An arginine on a β-strand of the target, regulator of ribonuclease activity B domain-containing protein from Rathayibacter, is the most distinctive residue of this site. Several side chains of the starting design, an 83-residue minibinder, meet it. All structures, and all gains, losses and ties described here, are computed rather than measured.

Target sequence: MSEQSTAPDTSAVGTPAPGTPVSSAPVSSTPASSRPSALEAQRERAAQQLEVRLRYGDQVCELREVDHFAVFSSRSRARRAGRALVASGFEIAISRLRLRLVLVASHHAAVDEEATTAFLRQVIDAVEREGGRYDGWRAEIVPAH

Starting design: DFQQEPRLLIDENKKKYSLTLTLPKKPSYEELKKAIKRAFPKSKLDPDIDGVYFRHEGVDFYIKLDPDKVIKISLWFPPSDRQ

Structure prediction before any mutation:
Amino acid sequence: MSEQSTAPDTSAVGTPAPGTPVSSAPVSSTPASSRPSALEAQRERAAQQLEVRLRYGDQVCELREVDHFAVFSSRSRARRAGRALVASGFEIAISRLRLRLVLVASHHAAVDEEATTAFLRQVIDAVEREGGRYDGWRAEIVPAH
Amino acid sequence: DFQQEPRLLIDENKKKYSLTLTLPKKPSYEELKKAIKRAFPKSKLDPDIDGVYFRHEGVDFYIKLDPDKVIKISLWFPPSDRQ
């Protein structure tokens, strides 16, 4: 049985031993991927952004409006990503912005390290699942008052 | 009566400082742009549908006008197209 998504040897393909990594099977497509994933790259940028936010006095654990941007090659792909994000509670707009087809996904969230990791993973996954490119995010500064 | 708000607070180098924007009650987008240009005269403003992008001291900001009241300031770290 090869449904070991819960275990590392689910590639359960011939070898009864664990020579079967889970469904990484199609993933020989990540060969030599020493490059950071989109999530890793965006987490690195978010850490730099967090430093700037703290310097400007942002109350990073407070909820604020957050907008995410992604670029798609077709409107139908953007719509599919958008529907997945709407199901997760985002508001979606798709339009041309600066000569590109852009999906904007908006929600309210904190921007501390944990929260940014969570929403970056969520949005990047939905975008890349439909072949889009995550293009960054912006979020309100929430001052202490 | 003259209205002196809202205040734009920027904490550079761990020092707090404030910027007072002189605006009428419920300013228009055009009035907001003028106030920002006065407050940040060296910055190039890049208007958008709902707000204005500008760069100040190496940081990209987006300021938009909340219909209810206060100016909302966002940080933005775009990819290469904004440099």

That arginine is target Arg138. Binder strand 5 pairs with the target backbone beside it, at Ala139 and Ile141, while hydrophobic binder residues cover a helix bearing target Val52 and Tyr56. Each trial modifies the parent, the best design so far, which is initially the starting design.

## Trial 1: position 48

Swapping binder Asp48 to Val is predicted to be deleterious. This loop aspartate has no persistent target contact in the parent, and the variant cannot be placed reliably on the target. The contacts leave the loss unexplained.

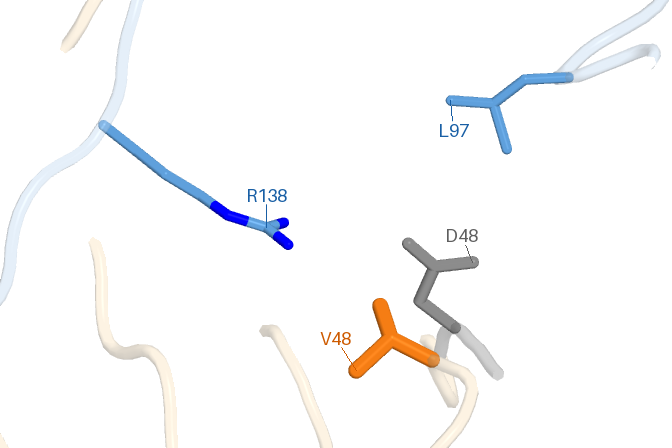
Asp48 to Val, overlaid on the parent's pose near target Leu97 and Arg138, with the old side chain gray, the new one orange and target residues blue. Dashes in these pictures mark polar contacts in a single prediction; the text goes by what most predictions agree on, which may be fewer bonds.

## Trial 2: positions 11 and 59

The binder with Asp11 to Glu and Val59 to Ser ranks lower. Asp11 makes no regular contact, whereas Val59, on strand 4, rests against target Val52. The variant's binding mode is uncertain. A small polar serine may cover the target valine poorly, but neither swap is tested alone.

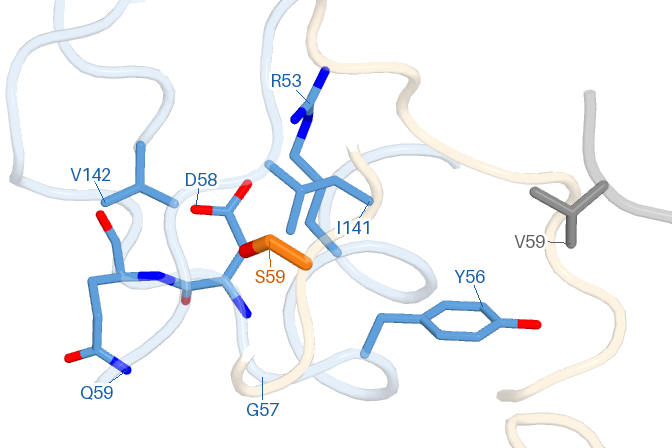
Val59 to Ser, overlaid on the parent's pose near target Arg53, Tyr56 and Ile141.

## Trial 3: positions 10, 68 and 82

Together, binder Ile10 to Gly, Asp68 to Asn and Arg82 to Leu are predicted to diminish binding. None of the original residues, on strand 1 and in loops, consistently touches the target, and no dependable complex emerges for the variant. The contacts do not identify a cause.

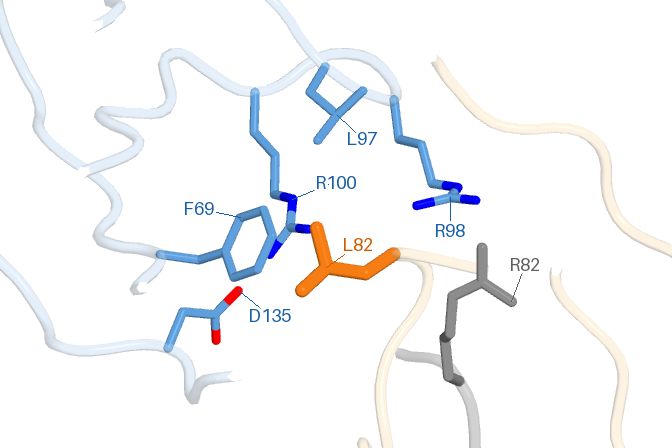
Arg82 to Leu, overlaid on the parent's pose near target Phe69, Arg100 and Asp135.

## Trial 4: position 75

Changing binder Leu75 to Phe is predicted to be harmful. The leucine sits on strand 5, its side chain among target Val52, Arg53 and Ile141 and its backbone hydrogen-bonded to that of Ala139. The variant has no well-defined placement, which suggests that a larger, rigid ring does not fit this space.

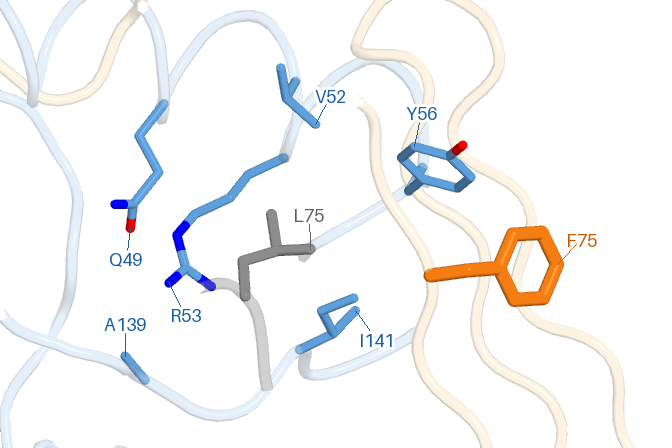
Leu75 to Phe, overlaid on the parent's pose among target Val52, Arg53, Ala139 and Ile141.

## Trial 5: positions 14, 74 and 82

Combining binder Lys14 to Glu, Ser74 to Lys and Arg82 to Ala gives a design that ranks lower. In the parent, Lys14 grazes target Arg55, Ser74 on strand 5 lies against Arg138, and Arg82 has no lasting partner. The variant's pose is unreliable. A long, positive lysine could crowd or repel Arg138, although the other swaps may contribute.

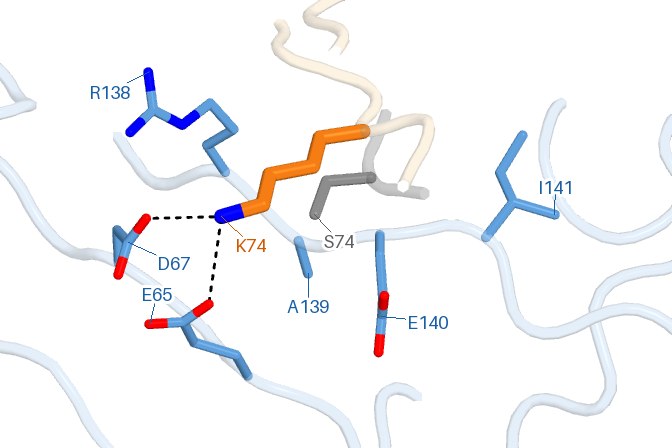
Ser74 to Lys, with target Glu65, Arg138, Ala139 and Glu140.

## Trial 6: positions 75, 79 and 82

Binder Leu75 to Tyr, Pro79 to Ser and Arg82 to Glu are jointly predicted to be deleterious. The parent's Leu75 fills the space between the target's helix and strand, and loop residue Pro79 leans on target Asp135. The variant does not dock convincingly. As with phenylalanine, an aromatic ring at 75 may be too bulky, though here it is not isolated.

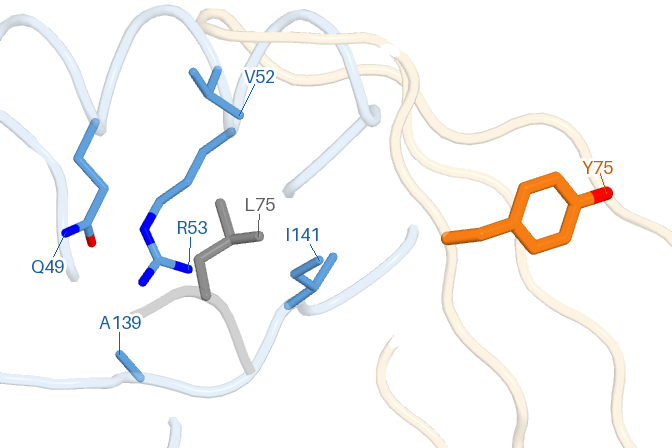
Leu75 to Tyr, overlaid on the parent's pose among target Gln49, Val52, Arg53 and Ile141.

## Trial 7: position 36

Binder Ile36 to Leu is predicted to be neutral. Neither side chain, on helix 1, engages the target. The binder settles somewhat differently, but this conservative swap offers no evident advantage and is not kept.

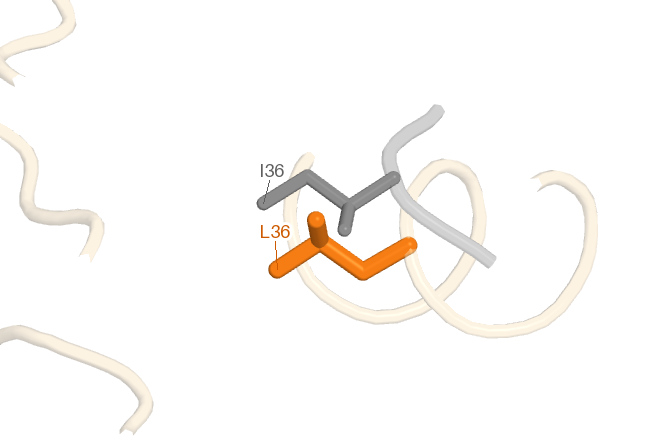
Ile36 to Leu, with no target residue near enough to be drawn.

## Trial 8: position 64

Replacing binder Lys64 with Arg is predicted to boost binding. On strand 4, the lysine forms a salt bridge with target Glu65, and the arginine bridges both Glu65 and Glu140. Its broad guanidinium group probably suits this acidic pair better than a single amine does. The binder also repositions, bringing its Arg82 near the similarly positive target Arg133. This variant becomes the parent.

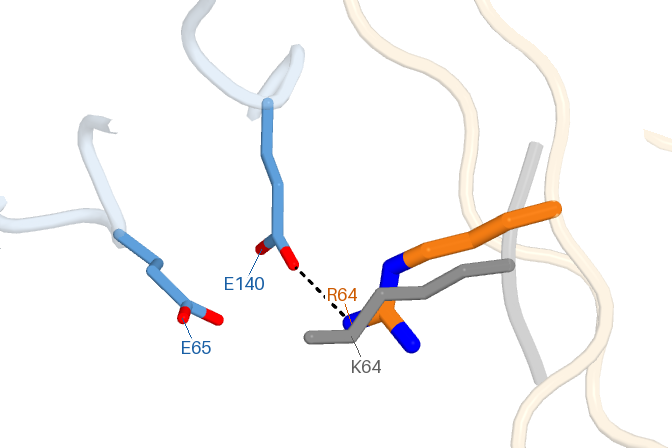
Lys64 to Arg, with target Glu65 and Glu140.

## Trial 9: positions 10 and 76

With Ile10 to Gly and Trp76 to Ala, the binder ranks far higher. Ile10 has no stable contact, but Gly10 makes a backbone hydrogen bond with the backbone of target Arg55. On strand 5, Trp76 lies against target Arg138, whereas Ala76 only brushes Gln49, Trp137 and Arg138.

Elsewhere, binder Asp48 gains a salt bridge with Arg138, Leu75 reaches target Gln49, and Pro79 moves from target Asp135 to Phe69. Binder Arg82 also leaves target Arg133. Removing the bulky indole may free Arg138 to pair with Asp48, but the credit cannot be divided, and Gly10 also appears in the lower-ranked trial 3. Both swaps are carried forward.

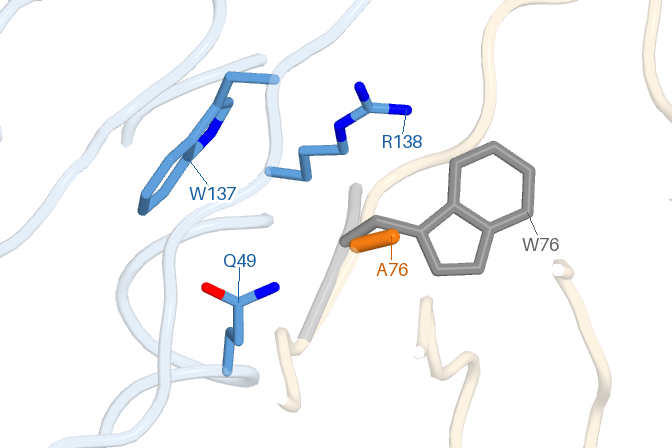
Trp76 to Ala, with target Gln49, Trp137 and Arg138.

## Trial 10: position 8

The single binder swap Leu8 to Gln is predicted to be strongly deleterious. In the current parent, this strand 1 leucine nestles against target Tyr56, Ile141 and Pro143, while the glutamine holds no contact. The binder moves, and its salt bridges from Asp48 to target Arg138 and from Arg64 to Glu65 disappear. New contacts, including a hydrogen bond from binder His56 to target Tyr56, do not compensate. A polar amide appears ill-suited to this hydrophobic patch.

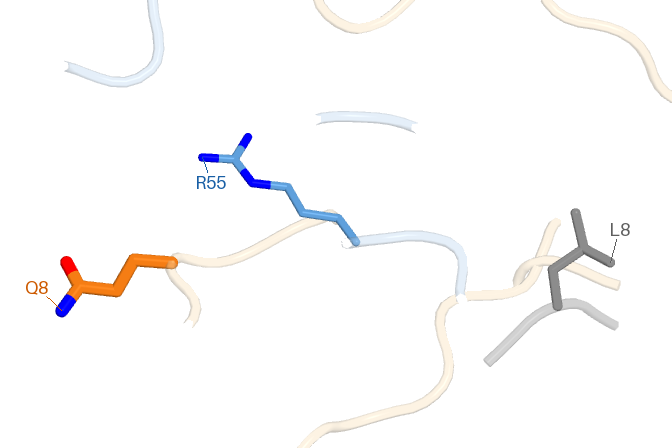
Leu8 to Gln near target Arg55, with the parent overlaid on the variant's pose.

## Trial 11: position 72

Binder Lys72 to Arg is predicted to be harmless, but no more helpful. Both side chains lie along target Glu140 from strand 5, so the swap preserves charge and contact. Binder Lys15 gains a backbone hydrogen bond to target Arg55, while Leu8 loses touch with target Tyr56 and Phe77 with Ala46. The parent is retained.

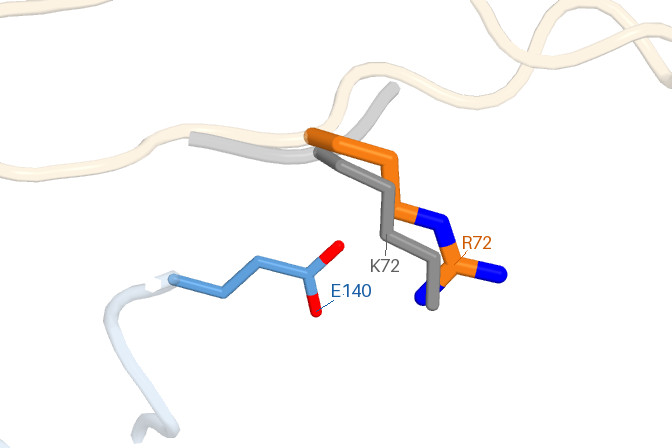
Lys72 to Arg, with target Glu140.

## Trial 12: positions 9, 11 and 77

The combination of binder Leu9 to Thr, Asp11 to Glu and Phe77 to Asp is predicted to be beneficial. On strand 5, Phe77 contacts target Arg45, Ala46, Gln49 and Trp137. Asp77 keeps the backbone hydrogen bond with Trp137, sits against Gly136, and adds a hydrogen bond to Gln42 and a salt bridge with Arg45. A carboxylate plausibly suits this polar, positive corner.

On strand 1, Thr9 gives up the backbone bonds from Leu9 to target Tyr56 and Gly57, only skimming Arg55 and Tyr56. Glu11 loses the faint contacts of Asp11 with target Leu54 and Arg55. Binder Glu12 now forms a salt bridge with Arg55, though it also approaches the negative target Glu51. No swap is isolated, and all three enter the parent.

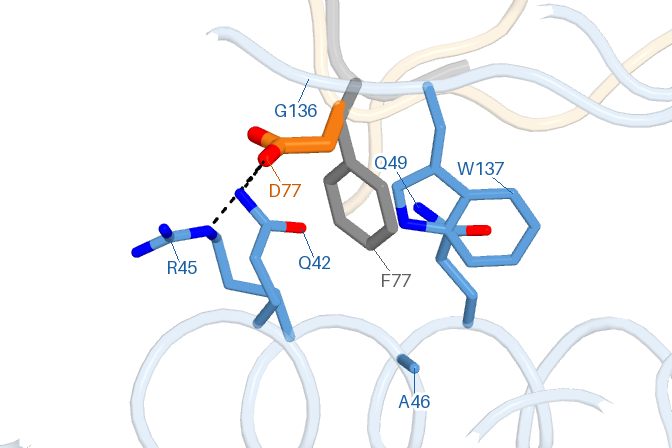
Phe77 to Asp, with target Gln42, Arg45, Gln49, Gly136 and Trp137.

## Trial 13: positions 23 and 74

Binder Leu23 to Ala with Ser74 to Ile is predicted to diminish binding sharply. Loop residue Leu23 has no regular target partner, but Ser74 now rests on target Ala139 and hydrogen-bonds to the backbone of Glu140. The variant cannot be positioned with confidence. Isoleucine lacks the hydroxyl and may crowd the paired strands, although shrinking Leu23 could also disturb the binder's fold.

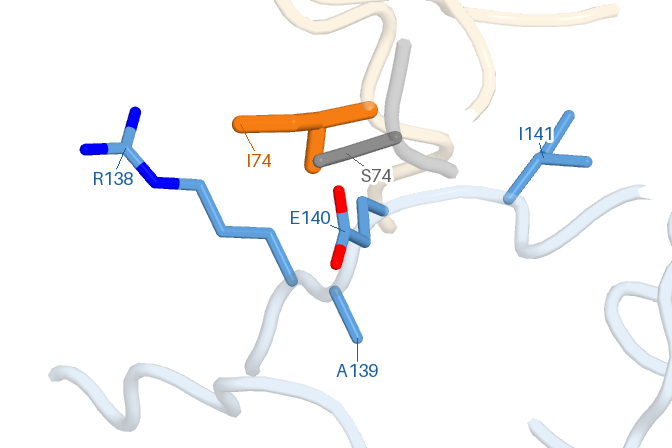
Ser74 to Ile, with target Arg138, Ala139, Glu140 and Ile141.

## Trial 14: positions 17 and 30

The design with binder Tyr17 to Ile and Glu30 to Asp ranks level with the parent. On strand 2, isoleucine covers target Arg55 and Tyr56 as tyrosine does, so a ring seems unnecessary. Position 30, on helix 1, stays out of the interface. Binder Glu12 is no longer near target Glu51, but no net gain follows, and neither swap is kept.

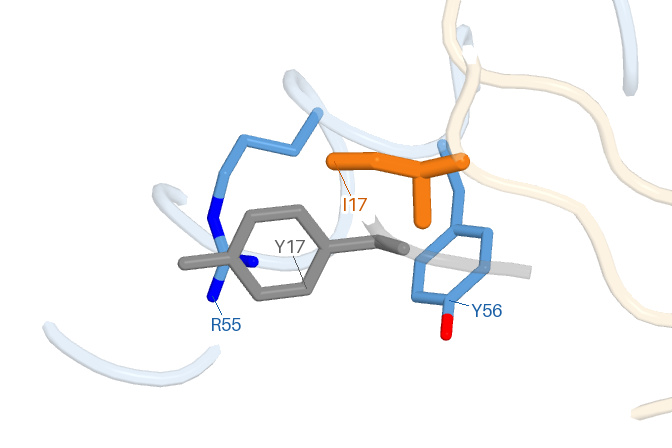
Tyr17 to Ile, with target Arg55 and Tyr56.

## Trial 15: positions 12 and 74

Pairing binder Glu12 to Leu with Ser74 to Ile is predicted to be very harmful. Leucine cannot form the salt bridge from Glu12 to target Arg55, nor isoleucine the side-chain hydrogen bond from Ser74 to the backbone of target Glu140. No credible binding mode is found, and either loss could be responsible.

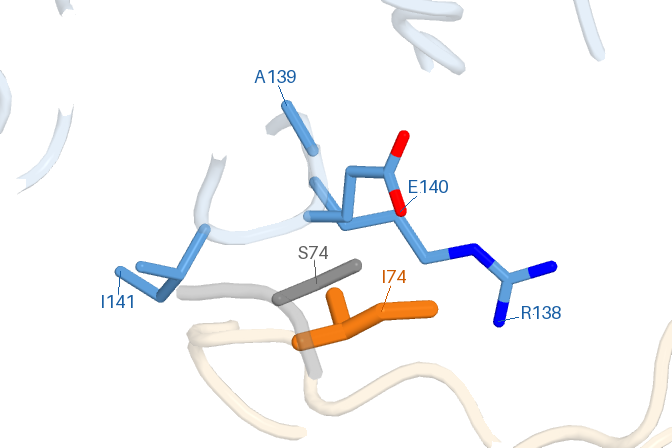
Ser74 to Ile, beside the target stretch from Arg138 to Ile141.

## Trial 16: positions 45, 72 and 74

Binder Leu45 to Phe, Lys72 to Arg and Ser74 to Ile together rank far lower. In the parent, loop residue Leu45 does not engage the target, Lys72 just reaches target Glu140, and Ser74 bonds to that residue's backbone. The variant's placement is again uncertain. Arg72 alone is neutral in an earlier parent, and every Ile74 variant falls steeply, so Ile74 is the likeliest cause, though it is never tested alone.

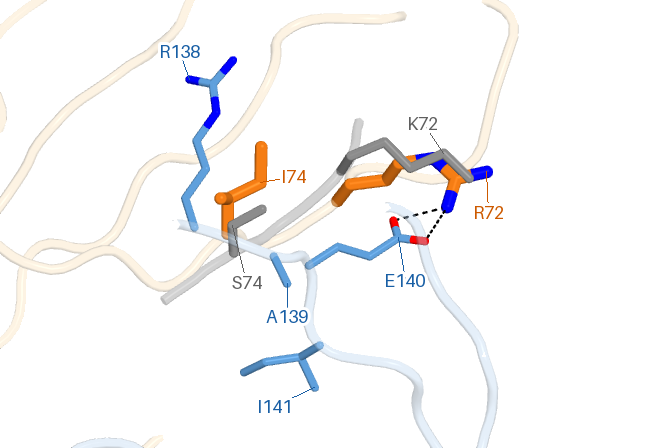
Ser74 to Ile and Lys72 to Arg, with target Arg138, Ala139, Glu140 and Ile141.

## What the predictions favor

The best design overall is that of trial 12, carrying Leu9 to Thr, Ile10 to Gly, Asp11 to Glu, Lys64 to Arg, Trp76 to Ala and Phe77 to Asp. It ranks far higher than the starting design, and its interface is predicted with confidence.

Final design: DFQQEPRLTGEENKKKYSLTLTLPKKPSYEELKKAIKRAFPKSKLDPDIDGVYFRHEGVDFYIRLDPDKVIKISLADPPSDRQ

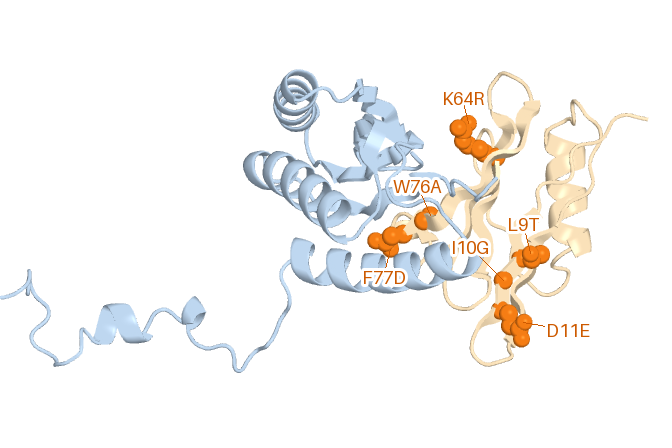
The final complex, with the target pale blue, the binder pale orange and side chains that differ from the start as orange spheres.

The predictions favor a binder whose strand 5 pairs, through positions 73, 75 and 77, with the backbone of target Ile141, Ala139 and Trp137. Next to this pairing, the target's hydrophobic surface suits aliphatic side chains: binder Leu8 against Tyr56 and Ile141, Val59 against Val52, and Leu75 among Val52, Arg53 and Ile141. Binder position 17 appears to accept tyrosine or isoleucine.

Around that core, the favored design complements the target's charges. Binder Arg64 spans Glu65 and Glu140, a gain supported by a single swap. Binder Asp48, Asp77, Glu12 and Asp81 pair with target Arg138, Arg45, Arg55 and Arg100, respectively. Near Arg138, small residues appear to fit best, with serine at binder position 74 and alanine at 76, although that evidence comes from combined swaps.

The swaps to avoid are most clearly glutamine at binder position 8, valine at 48 and an aromatic ring at 75, and probably also a bulky side chain at 74 or serine at 59.